# A nanobody interface on an S-protein homolog from Linum

A tryptophan set in a loop was the most distinctive residue of the site studied here, on an S-protein homolog from Linum. The binder was a nanobody (VHH) of 112 residues. Every structure and every effect described below was computed, and none rests on a binding measurement.

Target sequence, possibly one domain of the protein: MTTTTTVTAAAWTVAVAVLLTMGWSADGQIVKTTDVTVTNWLSKGQDLTMHCKSKEDDLGEQVLHKLGTFSWHFIPNFFGKTLFFCSFSWDGSGGNRYFDIYVEKRDKDRCTDCKWIVSEVGPCWYNATTAAYDVCYGYKSSLL

Starting nanobody: EVQLVESGGGLVQAGGSLRLSCVASGITLRNHILAWYRQPPGNERDWVATILNEITLYADSVKGRFTVSRDNAKNTLYLQMNSLEPEDTATYYCWDFSKGIWGQGTLVTVSS

Modelled complex:
Amino acid sequence: MTTTTTVTAAAWTVAVAVLLTMGWSADGQIVKTTDVTVTNWLSKGQDLTMHCKSKEDDLGEQVLHKLGTFSWHFIPNFFGKTLFFCSFSWDGSGGNRYFDIYVEKRDKDRCTDCKWIVSEVGPCWYNATTAAYDVCYGYKSSLL
Amino acid sequence: EVQLVESGGGLVQAGGSLRLSCVASGITLRNHILAWYRQPPGNERDWVATILNEITLYADSVKGRFTVSRDNAKNTLYLQMNSLEPEDTATYYCWDFSKGIWGQGTLVTVSS
Repeated sequence: MTTTTTVTAAAWTVAVAVLLTMGWSADGQIVKTTDVTVTNWLSKGQDLTMHCKSKEDDLGEQVLHKLGTFSWHFIPNFFGKTLFFCSFSWDGSGGNRYFDIYVEKRDKDRCTDCKWIVSEVGPCWYNATTAAYDVCYGYKSSLL
Repeated sequence: EVQLVESGGGLVQAGGSLRLSCVASGITLRNHILAWYRQPPGNERDWVATILNEITLYADSVKGRFTVSRDNAKNTLYLQMNSLEPEDTATYYCWDFSKGIWGQGTLVTVSS
């Protein structure tokens, strides 16, 4: 009586692969890739100059033309410490405008594909529930 | 069905005033970035004004003459146009940045 089941072995292999993927993650939420996308929606078709950094990554200066986008991905820090902060400027902005585009405490439970539009009035986050960029923020007045 | 419908356009003499309305249906405008654009005859659409809550921005050509406002209870965006000039002649469109939709437009003609 051989209940050996290649099915058991195959199911075991699949379960182990899934567990290793999740177990490799230490926590499935920590290993999940998060994408952030910024789109230039400045009203006059100006170029948007942006520069985003985290503690570990400097994404470099990006110049987004009218309706241009910049995206990056990362794995959020399990201890809630992942932060990307950005400077923005455009012709007529009077210098840099600042915003924390990803704050793990704010964002980890609301998006894994975090989409933003940036305009003169501030960045707005894409709310998938309403299918609109209707969660809007003001720019910070200073870097710190 | 989601749509924006402009109204209030018409013929006016130079120096006159008009108030445009943009009424939304199928969506709520609260907390949306909203704007007015205009397309002069034979030209491309030009930005006129933007509003997000209390924050307003204006193109230099209309600053001081035009006022953008919103009434969330009526789900309506407004453009008050004063001291109109023949160069303000255009089809005026409302635009919802947050949803990515245009209205159908309303024609404003300013005679000299």

Residues were numbered sequentially along each chain, not by an antibody scheme. In the starting model, the target's tryptophan, Trp41, lay against Phe97 of the nanobody's CDR3. The target's nearby Ser43 was hydrogen-bonded to the nanobody's Tyr37 and Thr50. Aliphatic side chains from CDR1 and CDR2 gathered around the target's Val121, while CDR3 met the target's segment from Thr130 to Tyr133.

Each candidate was built from, and compared with, the current lead, meaning the best design up to that point. Substitutions always refer to the nanobody.

## CDR3 along the target's backbone

The first candidate, S98A, was predicted to impair binding. The nanobody's Ser98 had packed against the target's Tyr133 and engaged its backbone through both main chain and side chain. With alanine there, the complex could not be modelled with confidence. Alanine keeps the main-chain groups but lacks the hydroxyl, which suggested that this small polar group helped to hold CDR3 against the target strand.

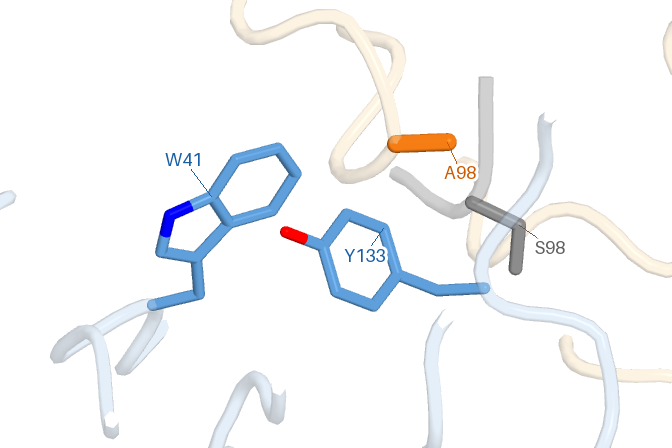
S98A beside the target's Trp41 and Tyr133, with the old side chain in gray, the new one in orange and target residues in blue. These views use one predicted model apiece and draw its polar contacts as dashes; the discussion ignores those that don't recur across predictions.

K99W was predicted to impair binding severely. Lys99 of CDR3 had hydrogen-bonded to the backbone of the target's Thr130 and Ala131 while resting on Ala132, and the variant had no reliable placement. A lysine can lay its flexible chain across an alanine and still bring its amino group to backbone carbonyls. A rigid indole probably could not do both, and the starting design remained the current lead.

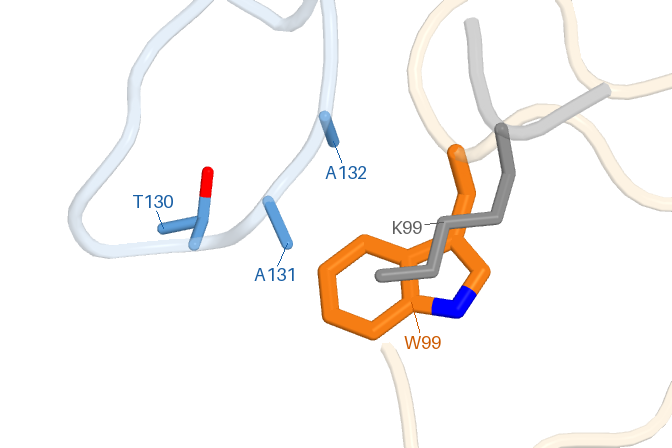
K99W with the target's Thr130, Ala131 and Ala132.

## Around the target's Trp41, Ser43 and Val121

For F97Y, the prediction was improved binding. Phe97 of CDR3 had packed on the target's Trp41; tyrosine preserved that packing and added a hydrogen bond to the target's Ser43. The ring presumably continued to suit the broad face of the indole, while the hydroxyl found a polar partner close by. This candidate became the current lead.

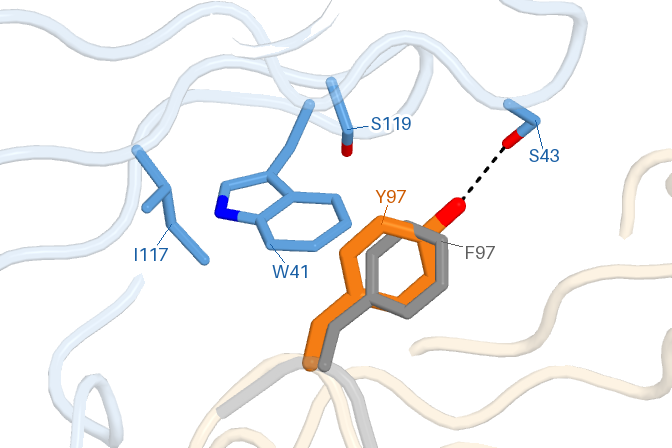
F97Y among the target's Trp41, Ser43, Ile117 and Ser119.

The double substitution L52M/W95F was predicted to impair binding greatly. Leu52 in CDR2 had sat against the target's Val121 and Cys136, and Trp95 in CDR3 against the target's Trp41. Both replacements were hydrophobic, but one exchanged a branched chain for a more flexible one and the other reduced a ring system. No dependable arrangement emerged, and this candidate alone could not show which change was responsible. The pair was not carried forward.

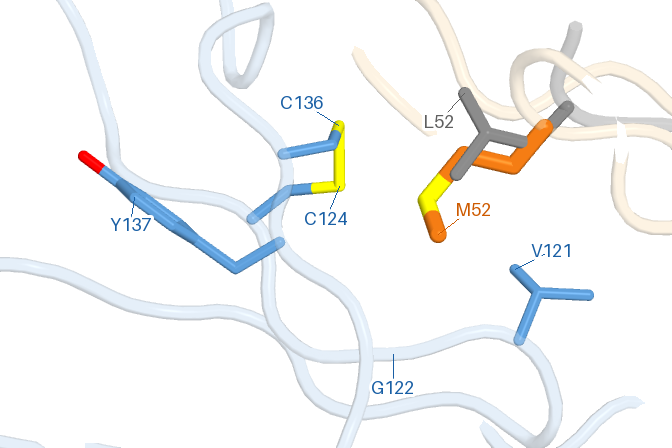
The L52M substitution near the target's Val121, Cys124 and Cys136.

A large predicted impairment followed T50R. Thr50 of CDR2 had formed a hydrogen bond with the target's Ser43, whereas the arginine variant could not be positioned with any certainty. Arginine is a capable hydrogen-bond donor, but it reaches much farther than threonine. The likely difficulty was fitting a long, charged chain where a short one had already reached the target.

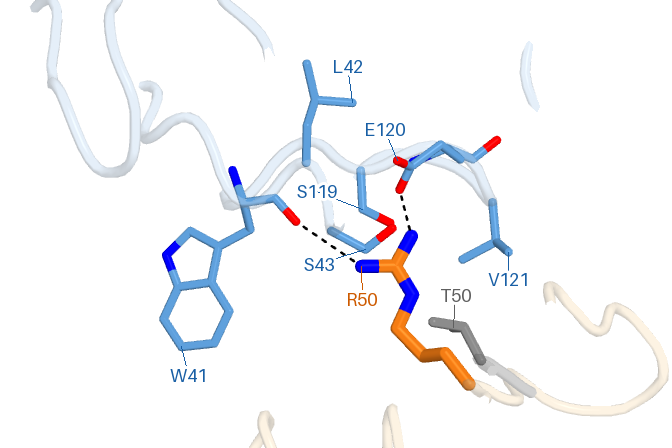
T50R with the target's Trp41, Ser43, Glu120 and Val121.

## CDR3 between the target's Tyr133 and Trp41

S98D was also expected to impair binding heavily. The serine's hydrogen bonding and packing with the target's Tyr133 gave way to an uncertain model. Aspartate is fairly small and polar, but its carboxylate cannot ordinarily donate a hydrogen bond as a hydroxyl does. It may also have been unwelcome near the target's backbone carbonyls and acidic Asp134.

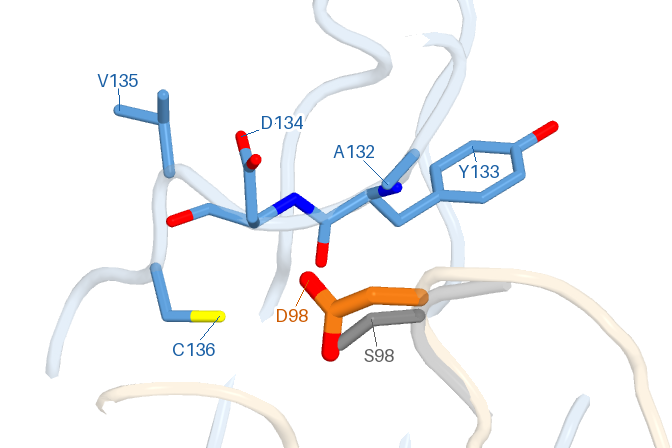
S98D, laid onto the earlier design's pose, beside the target's Ala132, Tyr133 and Asp134.

With Y97R, predicted binding was much impaired. The nanobody's Tyr97 had bridged the target's Trp41 and Ser43, and the arginine variant yielded no trustworthy complex. Arginine can stack on tryptophan in other settings, but here a flexible, charged chain appeared to be a poor substitute for a neutral ring.

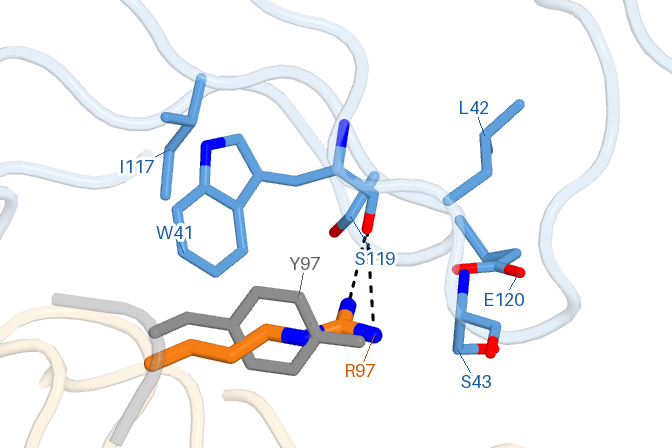
Y97R with the target's Trp41, Ser43, Ser119 and Glu120.

Y97P likewise brought a steep predicted loss of binding. Proline offered neither the aromatic face that had met the target's Trp41 nor the hydroxyl that had reached Ser43, and the docking of the variant was unresolved. Because proline also restricts the backbone and removes its amide hydrogen, it could have disturbed the adjacent Ser98 of CDR3.

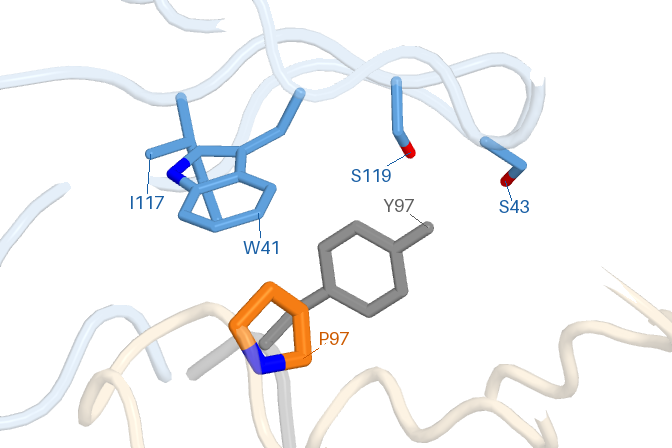
Y97P, superimposed on the earlier design's pose, near the target's Trp41 and Ser43.

The candidate carrying Y97N was predicted to impair binding substantially, and it too lacked a credible bound structure. Asparagine can form hydrogen bonds, but it is shorter than tyrosine and has little nonpolar surface to lay against the target's Trp41. Polarity alone therefore seemed insufficient at this position, and the current lead kept Tyr97.

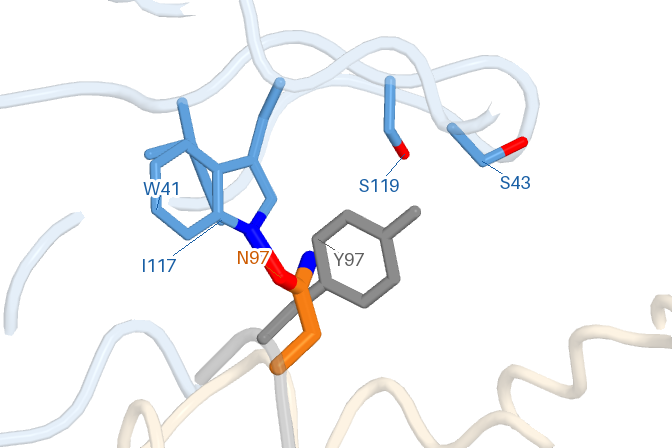
Y97N among the target's Trp41, Ser43, Ile117 and Ser119.

W95F on its own was predicted to improve binding. Phenylalanine packed on the target's Trp41 just as the nanobody's tryptophan had, so the contacts did not explain the gain; the smaller ring may simply have fitted more easily. The result also pointed to L52M, alone or in combination, as the probable source of the earlier double substitution's loss. The current lead now carried W95F/F97Y.

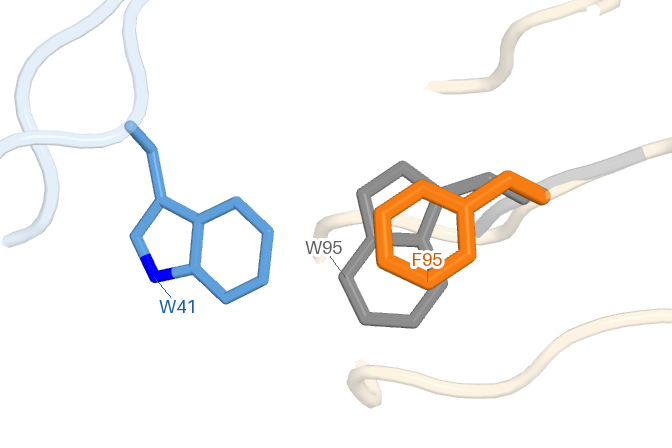
W95F against the target's Trp41.

## CDR1 and the neighbouring CDR2 and CDR3 contacts

H32F was predicted to impair binding by a wide margin. His32 of CDR1 had only grazed the target's Ala132 and Asp134, yet its replacement left the binding mode undetermined. Such light contacts did not account for so large an effect. Possibly a polar ring was better suited to the vicinity of the aspartate, or the histidine helped to shape CDR1.

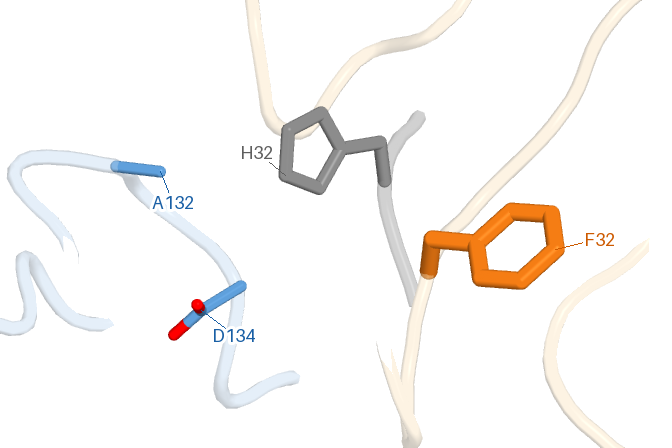
H32F near the target's Ala132 and Asp134.

Binding was computed to suffer badly with F95L. The nanobody's Phe95 had rested on the target's Trp41, and no convincing complex was obtained with leucine. Since both tryptophan and phenylalanine had supported this contact, the position appeared to need a flat aromatic surface, which a branched aliphatic chain could not supply.

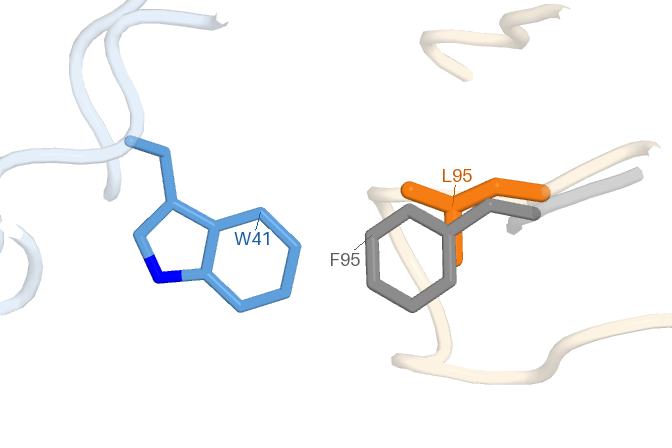
F95L beside the target's Trp41.

S98H was predicted to cause a major impairment. The close association of Ser98 with the target's Tyr133 was replaced by a model too doubtful to interpret. Histidine can donate a hydrogen bond, but it does so from a ring much larger than a hydroxyl, and it probably could not be accommodated where the two backbones met.

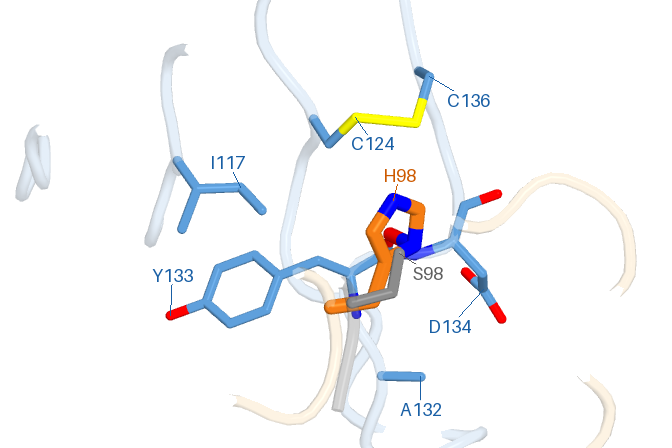
S98H with the target's Cys124, Tyr133, Asp134 and Cys136.

For T50Y, the expected effect was again strongly impaired binding. In the current lead, Thr50 of CDR2 made only glancing contact with the target's Ser43 and Val121, and the tyrosine variant found no secure position. Tyrosine retained a hydroxyl but carried it at the end of a bulky ring. Together with the arginine result, this suggested that space at position 50 was limited even when its contacts were light.

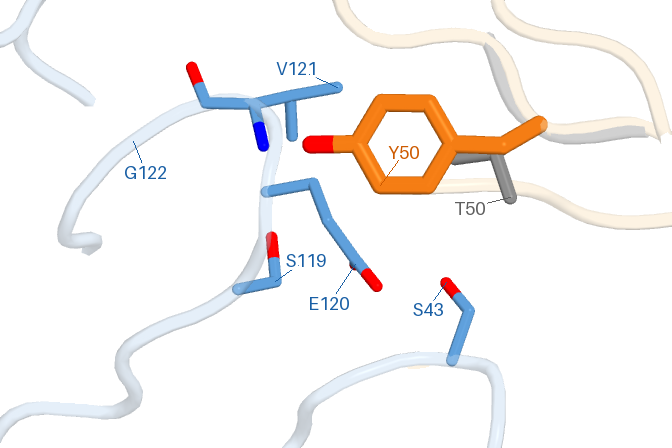
T50Y, overlaid on the earlier design's pose, near the target's Ser43, Glu120 and Val121.

Y97H was predicted to impair binding sharply. Histidine still packed on the target's Trp41, but the hydrogen bond to the target's Ser43 was gone. Merely touching the tryptophan was thus not enough. The smaller, more polar imidazole may have filled the space between these target residues less well than a six-membered ring.

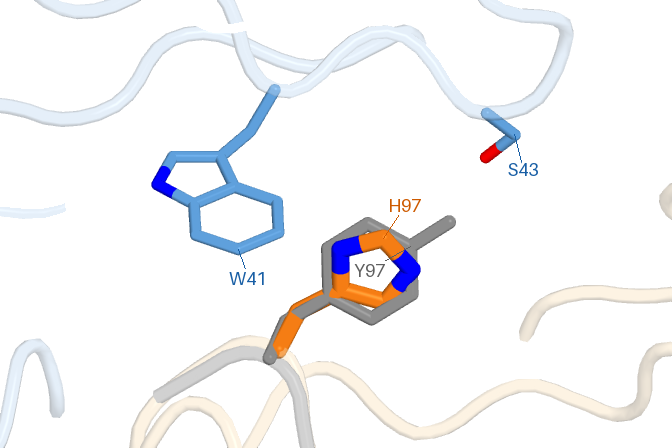
Y97H with the target's Trp41 and Ser43.

The combination I33L/Y97F was predicted to improve binding greatly. Ile33 of CDR1 had packed on the target's Val121 and Cys124, whereas leucine only brushed those residues along with the target's Ile117 and Ser119. At position 97, the restored phenylalanine gave up the hydrogen bond to the target's Ser43 and instead packed on both Ser43 and Trp41.

Neither substitution was tested alone in this background, so neither could be credited, and the contacts offered no clear reason for the size of the gain. The result did indicate that the tyrosine hydroxyl, although favoured earlier, was dispensable in this setting. Both substitutions entered the current lead.

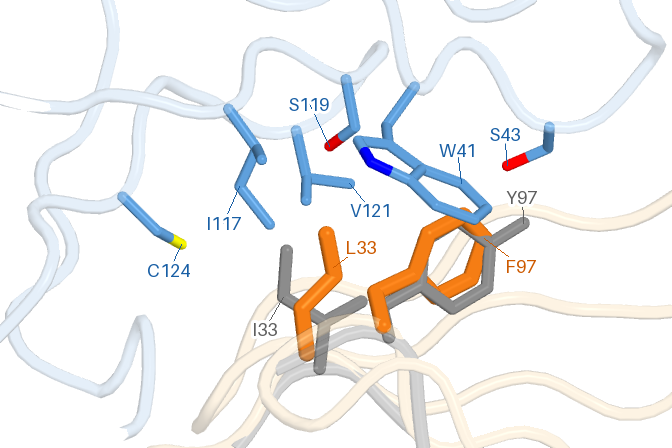
I33L/Y97F with the target's Trp41, Ser43, Ile117, Ser119, Val121 and Cys124.

S98W was predicted to impair binding severely. Ser98 had kept its hydrogen bonds and packing with the target's Tyr133, but the tryptophan variant could not be docked with confidence. The indole was probably too large for so close an approach to the target strand, and the current lead retained serine.

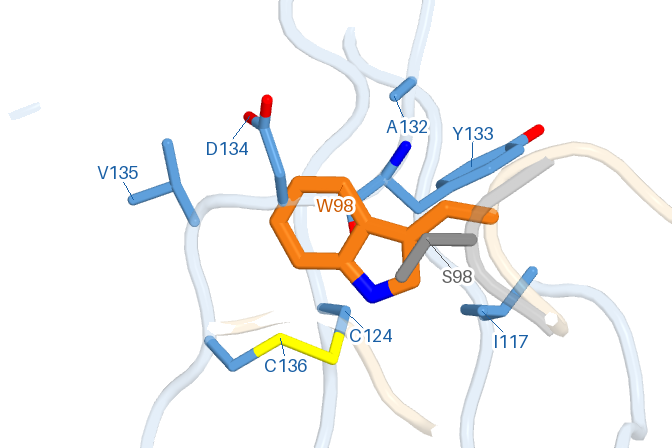
S98W, placed on the earlier design's pose, beside the target's Ala132, Tyr133, Asp134 and Cys136.

## The resulting interface

The best design overall was the one produced by I33L/Y97F. Because position 97 had returned to phenylalanine, it differed from the start only by I33L/W95F. Its interface was modelled with confidence, and its predicted binding was far better than that of the starting nanobody.

Final sequence: EVQLVESGGGLVQAGGSLRLSCVASGITLRNHLLAWYRQPPGNERDWVATILNEITLYADSVKGRFTVSRDNAKNTLYLQMNSLEPEDTATYYCFDFSKGIWGQGTLVTVSS

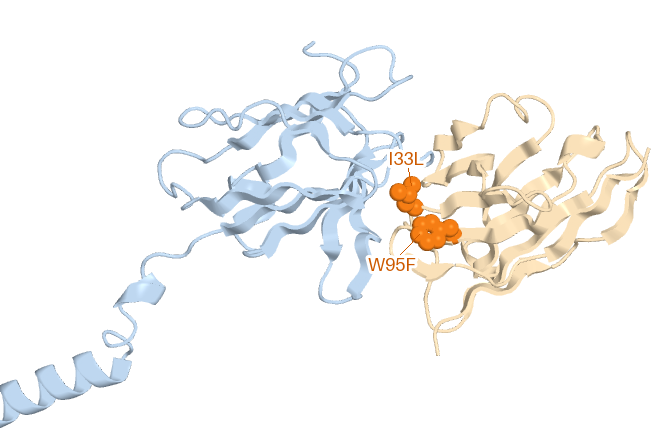
The whole final complex, with the target in pale blue, the nanobody in pale orange and the side chains that differ from the start as orange spheres.

Against the target's Trp41, the predictions favoured aromatic rings at nanobody positions 95 and 97. Phenylalanine was preferred to tryptophan or leucine at 95. At 97, phenylalanine or tyrosine served depending on the background, and the best design paired Phe97 with Leu33. Along the target's Ala131 to Asp134, the favoured partners were the small hydroxyl-bearing Ser98, the flexible donor Lys99 and the polar His32, which packed on Asp134 in the final model.

The target's Val121 was covered by the nanobody's aliphatic Leu52, Ile55 and Leu57, with the compact Thr50 both packing there and hydrogen-bonding to the target's Ser43. The framework residues Tyr37 and Trp47 also met the Ser43 loop, although they, like Ile55 and Leu57, were never varied.

The predictions argued against bulky side chains at position 50, against every tested replacement of Ser98, and against tryptophan at 99 or phenylalanine at 32. They also disfavoured arginine, proline, asparagine and histidine at 97 and, less directly, methionine at 52. Overall, they favoured a binder that set six-membered aromatic rings against the target's tryptophan, aliphatic chains around its valine, and slender hydrogen-bond donors along its exposed backbone.